Mutations in a minibinder designed against a YbaB/EbfC family protein

The target was a YbaB/EbfC DNA-binding family protein from Allokutzneria.

Target sequence: MFEARIVEFEQLKRDIDEKLEQVQFMTAALASERFQAWSQKRNVQAVVNGNGELLDIIVAKGALRSAHPHLLGPEVVEAVSAARGLAGAENRRRLRNIVPTMVPDDEER

Starting binder sequence: MSERGERALDEFTAGLERVLGELFNGSPADRERAARALREFERQFRRERYREARRSFDRLEEVVVRTAPSEQEARVYLRFARLQLDELIEAARD

Predicted structure:
């Protein structure tokens, strides 16, 4: 009776440890993946990894000459935000598959 | 400096401030340090001291890299910002 409750507790701890390992593996895998988005005007592309870290900013050929170079800042913000949105959506999707009750609702931004 | 040059400088610095504020989640103190360095750059640029303006921009870079959440991300953005600065200075000289 008392030993059966100890065994149940040990099973729960093992289950929790397995899910933590899966999350750690997911995080490492996402770090090597790439998510990319262009600004609406397509002058700027941002590249982030699956954890949202900025890896590159790519300017379309000729954009510095044809667009006013001093006006590309807002396009960088737009492109990075969009790329991070894609990475975040994939991050949440994978996390939901591991720990469904722990993933926040997408209502918050 | 011309009105067109003044507008281009103001728009460049406003864009840079937006990127720093939105993309780098720094403390208020860190944002203020970057803002002060940026104002120093503007002052030198308005005086048409482009060599000194570049040195002031280098100091801004050091502040941003030191205070950014990620040195890598800061360097990615700053490489892009230098391309913009080079174009801005070339336009102002010619």
């Amino acid at each position: 009776m008392f030993e059966a409750r100890i065994v149940e507790f040990e099973q729960l701890k093992r289950d929790i440890d397995e899910k933590l390992e899966q999350v750690q593996f997911m995080t490492a895998a996402l770090a090597s993946e790439r998510f990319q988005a262009w600004s609406q005007k397509r002058n700027v592309q941002a590249v982030v990894n699956g954890n949202g870290e900025l890896l590159d900013i790519i300017v379309a050929k000729g954009a510095l000459r044809s667009a006013h170079p001093h006006l590309l800042g807002p396009e960088v913000v737009e492109a990075v935000s969009a790329a991070r949105g894609l990475a975040g959506a994939e991050n949440r999707r994978r996390l939901r598959n591991i720990v469904p009750t722990m993933v926040p609702d997408d209502e918050e931004r | 400096m011309s009105e067109r040059g003044e507008r281009a400088l103001d728009e460049f610095t406003a864009g840079l401030e937006r990127v720093l504020g939105e993309l780098f989640n720094g403390s208020p103190a860190d944002r203020e340090r970057a803002a002060r360095a940026l104002r120093e750059f503007e002052r030198q640029f308005r005086r048409e001291r482009y060599r000194e303006a570049r040195r002031s921009f280098d100091r801004l870079e050091e502040v941003v890299v030191r205070t950014a959440p990620s040195e890598q991300e800061a360097r990615v953005y700053l490489r892009f910002a230098r391309l913009q600065l080079d174009e801005l200075i070339e336009a102002a000289r010619d």

All structures and binding outcomes below were computational predictions, and none was measured.

Round 1. Binder arginine 79, in helix 4, was mutated to glutamate. It had formed a salt bridge with target Asp56. The variant was predicted to perform far worse than the baseline (the best design so far, here the starting one). No reliable bound arrangement emerged, probably because the mutation set two negative charges face to face.

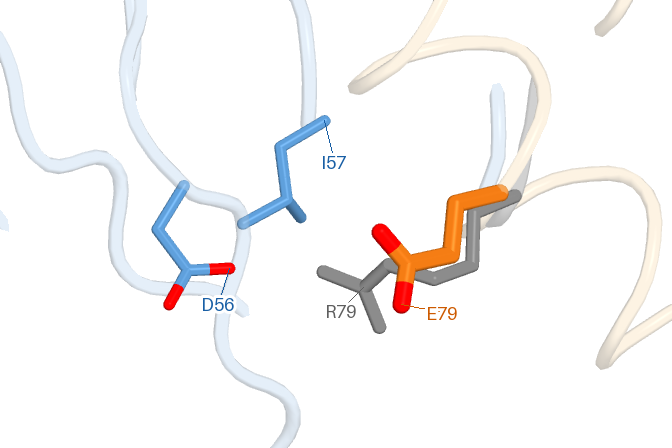
Arginine 79 to glutamate near target Asp56 and Ile57, with the old side chain gray, the new one orange and target residues blue. Each close-up shows one of several predicted models, with close polar atoms joined by dashes; some don't hold up in repeat predictions, and the text doesn't count them.

Round 2. The binder's mutations were leucine 23 to isoleucine, glutamate 73 to glutamine, valine 76 to leucine and tyrosine 77 to valine. Leu23, in helix 1, had touched target Val77 and Val80. In helix 4, Glu73 had lain against target Glu53 and Leu54, hydrogen-bonded to the Leu54 backbone and paired with target Arg84. Binder Val76 had covered target Leu54 through Ile57, and Tyr77 had met target Ile57 and Val76. Predicted binding came out far weaker than for the baseline. The binder's placement was uncertain. Glutamine cannot form a salt bridge, but the three other mutations may also have contributed.

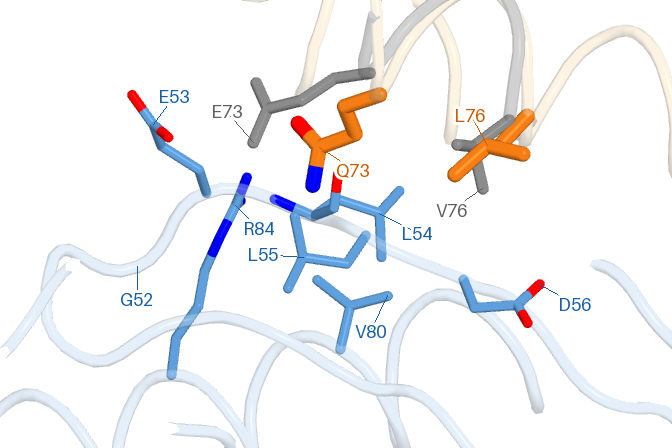
Glutamate 73 to glutamine and valine 76 to leucine, overlaid on the earlier pose near target Leu54, Asp56 and Arg84.

Round 3. Binder phenylalanine 12 went to threonine, glutamine 72 to valine, valine 76 to isoleucine and tyrosine 77 to phenylalanine. Phe12 had rested on target His70 and Gln72 had grazed target Leu54 and Leu55; the other two sat as in round 2. The modelled interaction lost strength against the baseline. Thr12 hydrogen-bonded to target His70, Val72 met target Leu55 and Ile76 kept valine's partners. However, Phe77 had no stable partner and binder Phe80 left target Ile57, so looser packing there may have outweighed the gains.

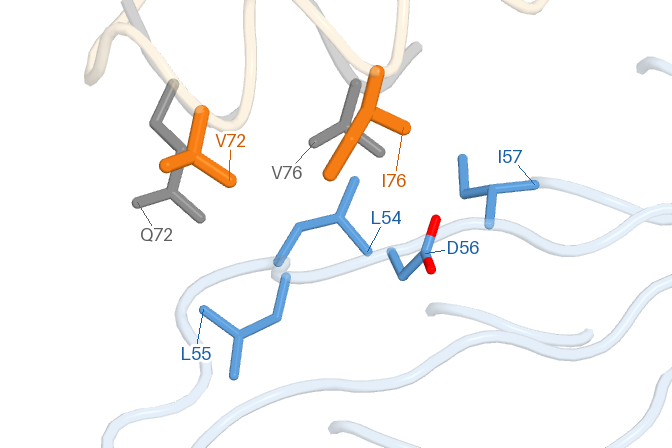
Valine 76 to isoleucine and glutamine 72 to valine beside target Leu54 through Ile57.

Round 4. Binder glutamate 87, which lay against target Pro69, was mutated to proline. Predicted affinity was about the same as the baseline's. Pro87 only brushed target Leu64 and Pro69, and binder Gln84 lost a hydrogen bond to the target's Pro69 backbone. Proline usually disrupts helices, so this end of helix 4 apparently contributed little at this stage.

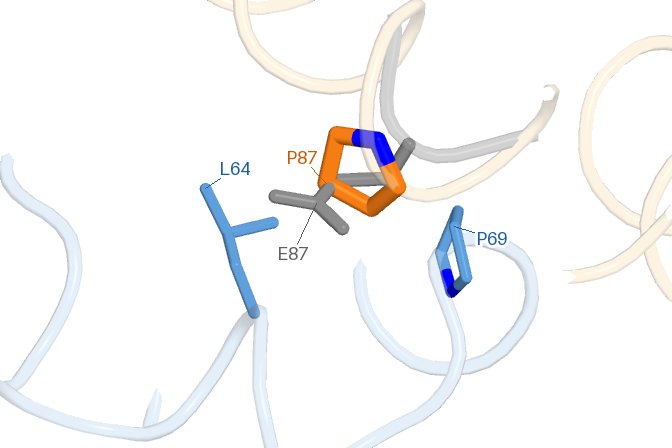
Glutamate 87 to proline near target Leu64 and Pro69.

Round 5. Binder glutamate 11, in helix 1, was mutated to glycine. It had hydrogen-bonded to target His70 and touched both that residue and Leu71. The complex was predicted to form more readily, and the variant became the baseline. Gly11 scarcely reached target His70, which binder Ala8 and Phe12 also left, while binder Arg18 gained target Pro74. Removing the side chain may have let the helix settle differently, although the contacts did not clearly explain the gain.

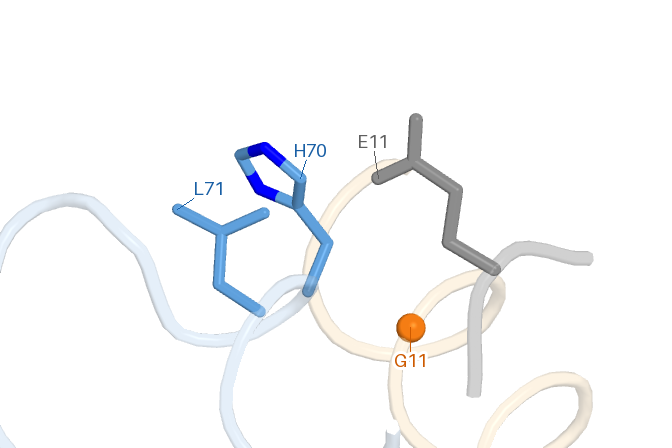
Glutamate 11 to glycine near target His70 and Leu71.

Round 6. Binder arginine 7 went to threonine, leucine 23 to alanine, glutamate 73 to proline and glutamate 87 to phenylalanine. Arg7 had skimmed target His70, and Glu87 had come to lie on target Leu64 and Arg65. Leu23 had added a backbone hydrogen bond to target Arg84, still the partner of Glu73. This form was computed to perform far worse than the baseline. It had no dependable pose. Proline removed a charge and alanine shortened a hydrophobic contact, either of which could have been costly.

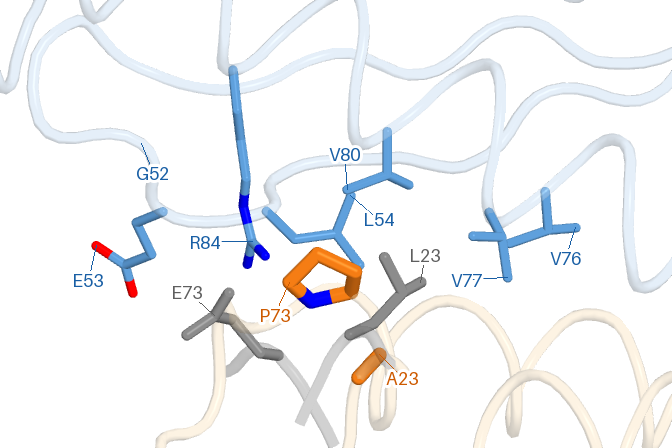
Glutamate 73 to proline and leucine 23 to alanine, overlaid on the earlier pose near target Leu54, Val77, Val80 and Arg84.

Round 7. The binder's mutations were arginine 18 to leucine, leucine 23 to valine, glutamate 73 to lysine and valine 76 to lysine. The old residues had touched, respectively, target Pro74, Val77 and Val80, Leu54 and Arg84, and the Leu54–Ile57 strand region. Binding was expected to be far weaker than the baseline's. The model could not place the binder with confidence. Plausibly, Lys73 repelled target Arg84 and Lys76 put a charge against hydrophobic side chains.

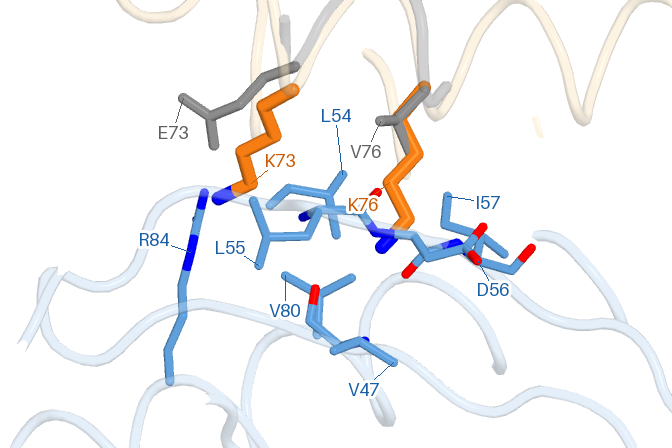
Glutamate 73 and valine 76, each to lysine, overlaid on the earlier pose near target Leu54, Ile57 and Arg84.

Round 8. Binder leucine 23 went to alanine, glutamine 72 to arginine and glutamate 73 to lysine. Gln72 had leaned on target Glu53, while the other two both bonded to target Arg84. The predicted interaction lost much of the baseline's strength. No convincing complex was obtained. Two added positive charges near that arginine were a possible cause, as was the smaller side chain at position 23.

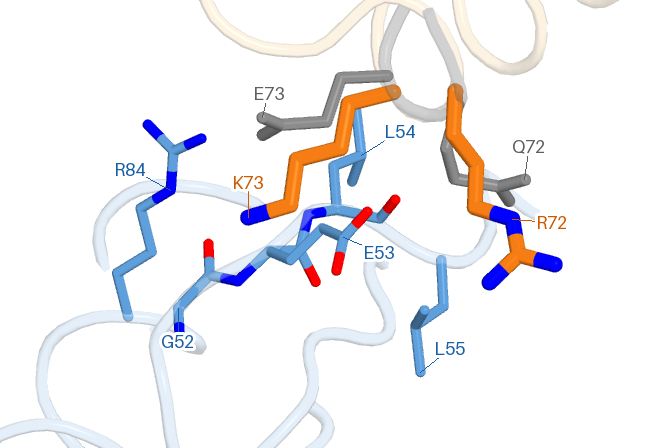
Glutamate 73 to lysine and glutamine 72 to arginine, overlaid on the earlier pose near target Glu53, Leu54 and Arg84.

Round 9. Binder glutamate 73 went to leucine, valine 76 to isoleucine and glutamate 87 to lysine. They had contacted target Leu54 and Arg84, Leu54 through Ile57, and Leu64 and Arg65, respectively. Computed affinity was far lower than the baseline's. The binding mode was unresolved. Ile76 had been compatible with a defined pose in round 3, which suggested that the fault lay with the lost polar bonds of Glu73 or with a lysine near target Arg65.

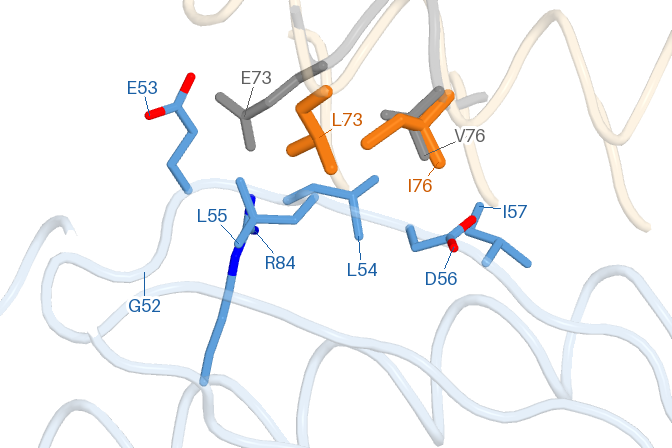
Valine 76 to isoleucine and glutamate 73 to leucine, overlaid on the earlier pose near target Leu54, Ile57 and Arg84.

Round 10. In binder helix 1, arginine 4 went to glutamate, glycine 15 to leucine and arginine 18 to threonine. Arg4 had lacked a lasting contact, Gly15 had grazed target Gly73, and Arg18 had rested on target Pro74. The complex was predicted to form more readily than the baseline's, and all three mutations were carried forward. The binder shifted: Leu15 met target Leu72, Thr18 met target Gly73 and Glu4 just reached target Arg65. Binder Ser70 also hydrogen-bonded to target Glu53, while binder Phe12 and Gln84 gained target Leu64 and Val59, respectively. Added hydrophobic packing and a closer charge match probably helped, but their effects could not be separated.

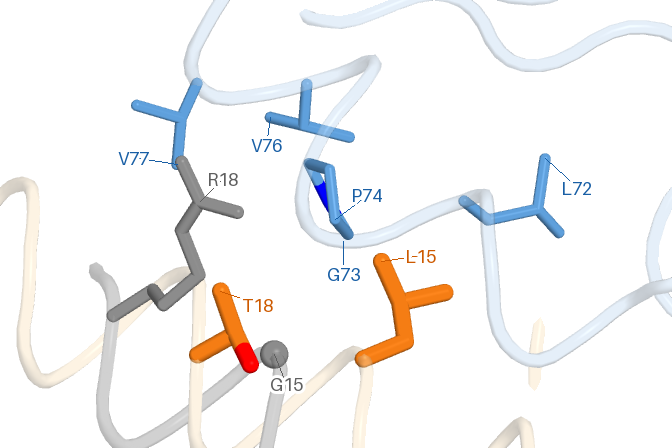
Arginine 18 to threonine and glycine 15 to leucine near target Leu72, Gly73 and Pro74.

Round 11. Binder arginine 79 went to lysine, phenylalanine 80 to leucine and glutamine 84 to histidine. Arg79 had paired with target Asp56, Phe80 had spanned target Ile57 and Val59, and Gln84 had touched target Val59. In the prediction, this form performed worse than the baseline. Lys79 kept the salt bridge and His84 added target Leu64, but Leu80 retained only target Ile57. Leucine's shorter reach may have contributed to the decline.

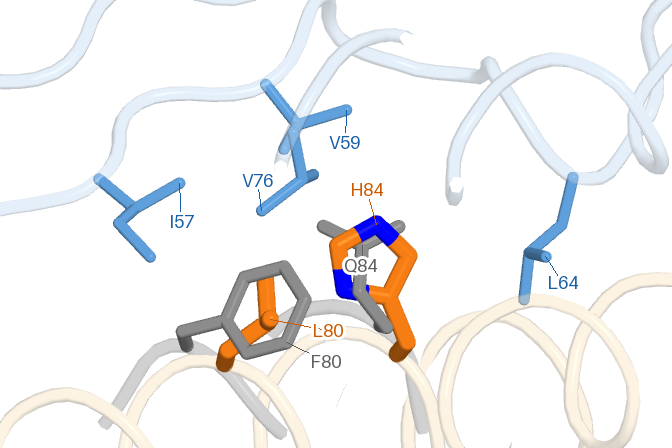
Phenylalanine 80 to leucine and glutamine 84 to histidine near target Ile57, Val59 and Leu64.

Round 12. Binder arginine 7 went to glutamate, glutamine 72 to serine and glutamine 84 to glutamate. Arg7 had brushed target Ser66, Ala67 and Pro69, while the glutamines had touched target Glu53 and Val59, respectively. Modelled binding came out weaker than for the baseline. Glu7 grazed only target Pro69, Ser72 lost its contact, and binder Ser70 no longer bonded to target Glu53. Glu84 stayed on target Val59, where a charge may have been unfavorable.

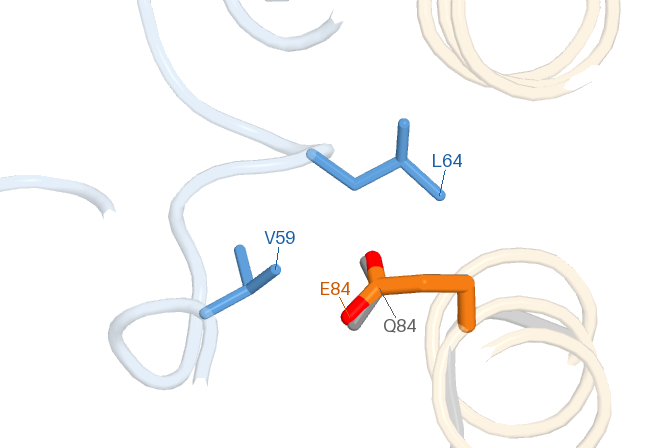
Glutamine 84 to glutamate beside target Val59 and Leu64.

Round 13. The binder's mutations were glutamate 6 to arginine, tyrosine 77 to valine, phenylalanine 80 to methionine and alanine 91 to isoleucine. Neither Glu6 nor, by then, Tyr77 had a consistent partner. Phe80 had covered target Ile57 and Val59, and Ala91 had touched target Arg65. The predicted interaction gained strength, and this variant became the baseline. Arg6 stayed free, binder Val77 grazed target Leu54 and Ile57, and Met80 kept both partners. Ile91 and binder Ala8 gained target Leu64, binder Leu15 reached target Val76, and binder Glu4 formed a salt bridge with target Arg65. The benefit plausibly came from both helices closing around target Leu64 and Arg65.

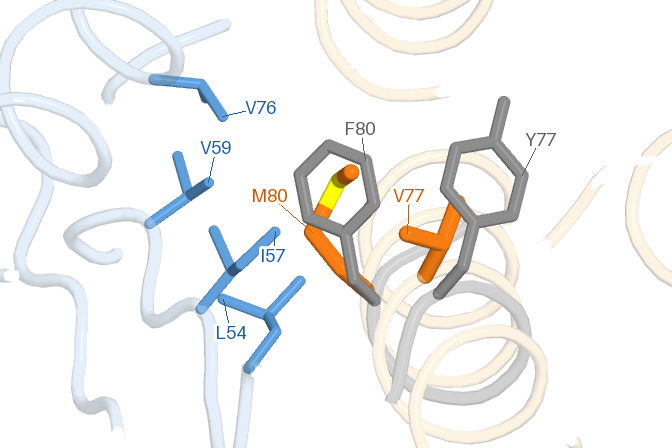
Phenylalanine 80 to methionine and tyrosine 77 to valine near target Leu54, Ile57 and Val59.

Round 14. Binder arginine 7 went to glycine, leucine 15 to valine and glutamine 72 to valine. They had lain against target Pro69, Leu72 and Val76, and Glu53, respectively. Predicted affinity was lower than the baseline's. Val15 kept both partners, but Gly7 and Val72 made only glancing contacts. Binder Val19 left target Val76, and binder Glu73 lost its salt bridge to target Arg84, suggesting that the smaller side chains had loosened neighboring contacts.

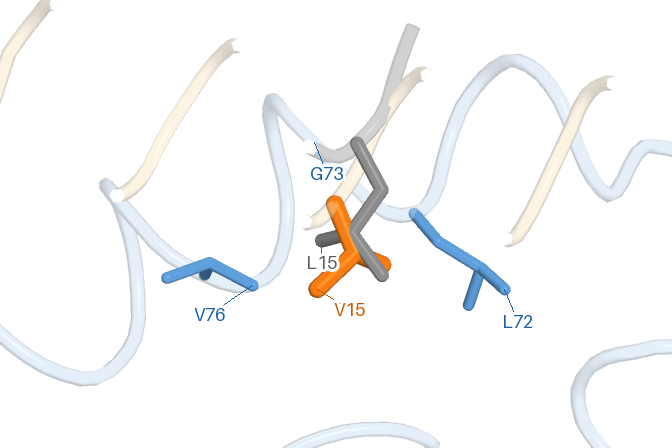
Leucine 15 to valine near target Leu72, Gly73 and Val76.

Round 15. Binder glutamate 4 went to aspartate, phenylalanine 12 to leucine, valine 76 to alanine and isoleucine 91 to leucine. Glu4 had paired with target Arg65, Phe12 had skimmed target Leu64, and Ile91 had touched both; binder Val76 had covered target Leu54 through Ile57. The complex was expected to form about as readily as the baseline's, which was retained. Asp4 lost the salt bridge, Leu12 still skimmed target Leu64, Ala76 kept only target Leu54 and Leu55, and Leu91 only target Arg65. New packing and a backbone hydrogen bond from binder Gln72 to target Leu55 may have compensated.

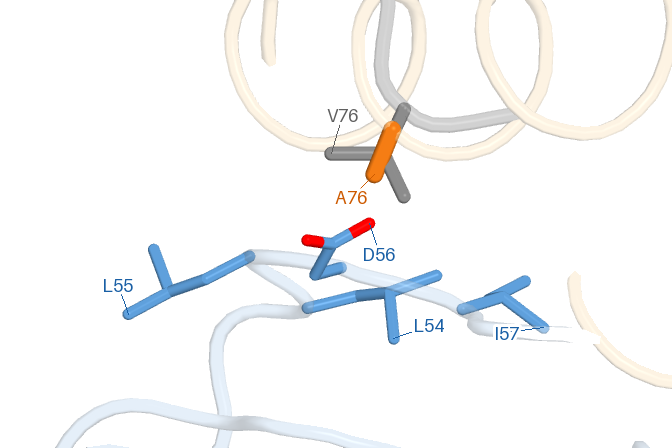
Valine 76 to alanine beside target Leu54 through Ile57.

Round 16. The binder's C-terminal aspartate 94, which formed a salt bridge with target Arg65, was mutated to glutamine. This form was predicted to perform on a par with the baseline and was not adopted. Gln94 hydrogen-bonded to the same arginine, so a neutral polar group appeared sufficient here.

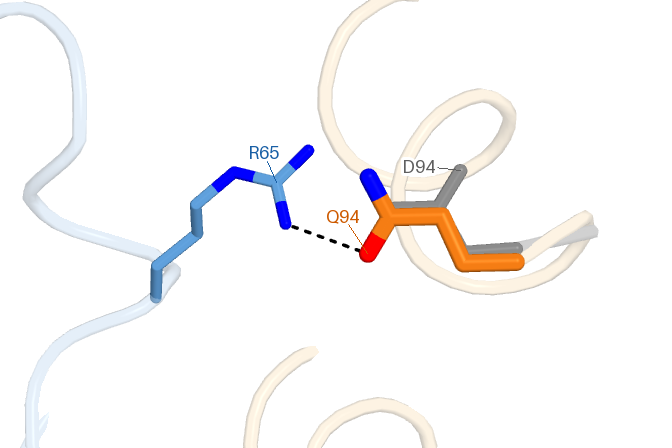
Aspartate 94 to glutamine beside target Arg65.

Round 17. Binder alanine 8 went to phenylalanine, glutamine 72 to methionine and glutamate 73 to arginine. Ala8 had touched target Leu64 and Gln72 target Glu53, while Glu73 had bonded to target Leu54 and Arg84. Computed binding came out far weaker than for the baseline. No trustworthy pose was found. Arg73 would have faced a like charge, and Phe8 may have crowded target Leu64.

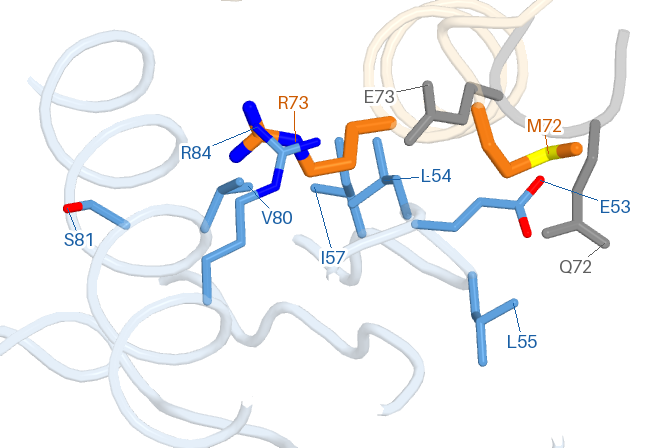
Glutamate 73 to arginine and glutamine 72 to methionine, overlaid on the earlier pose near target Glu53, Leu54 and Arg84.

Round 18. Binder alanine 8 went to leucine, leucine 15 to lysine and leucine 23 to methionine. They had touched target Leu64, Leu72 and Val76, and Val80, respectively. The modelled interaction lost much strength against the baseline. The binder's position was indeterminate. A charge at the hydrophobic contact of position 15 was a likely cause, though the other mutations could not be excluded.

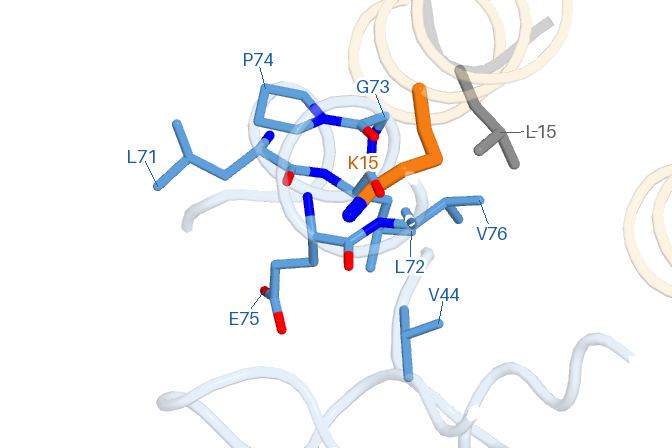
Leucine 15 to lysine, overlaid on the earlier pose near target Leu72, Gly73 and Val76.

The best design was that of round 13, which also carried the mutations from rounds 5 and 10. It was predicted to bind far better than the starting design, with a confidently modelled interface.

Final binder sequence: MSEEGRRALDGFTALLETVLGELFNGSPADRERAARALREFERQFRRERYREARRSFDRLEEVVVRTAPSEQEARVVLRMARLQLDELIEIARD

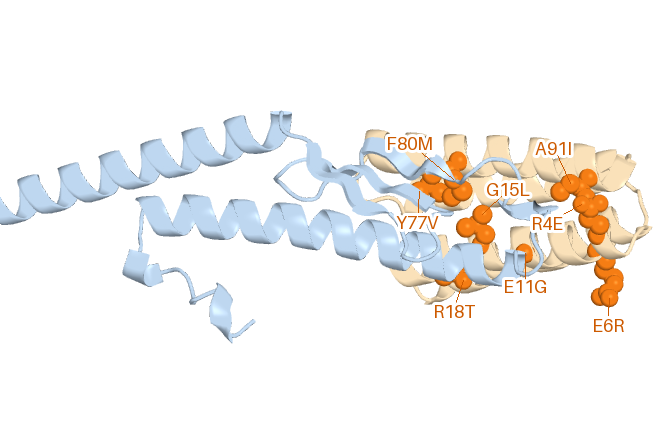
The final complex, with the target pale blue, the binder pale orange and side chains differing from the start shown as orange spheres.

Overall, the predictions favored hydrophobic packing flanked by matched charges. Binder helix 4 carried a positive residue at 79 for target Asp56 and a glutamate at 73 for target Arg84 and the Leu54 backbone. It also offered a compact nonpolar residue at 76 for target Leu54 through Ile57, and a methionine or phenylalanine at 80 spanning target Ile57 and Val59. On helix 1, the favored designs had glycine at 11, leucine at 15 against target Leu72 and Val76, and leucine at 23 against target Val80. Around target Leu64 and Arg65, the best design placed a small Ala8, a hydrophobic Ile91 and acidic residues at 4, 87 and 94, although no one of those charges appeared essential.

The predictions most clearly disfavored a negative charge at binder position 79. Every variant that replaced binder Glu73 or Leu23, enlarged Ala8, or put lysine at 15 or 76 also fared far worse, but these mutations always came with others, so their individual costs remained uncertain.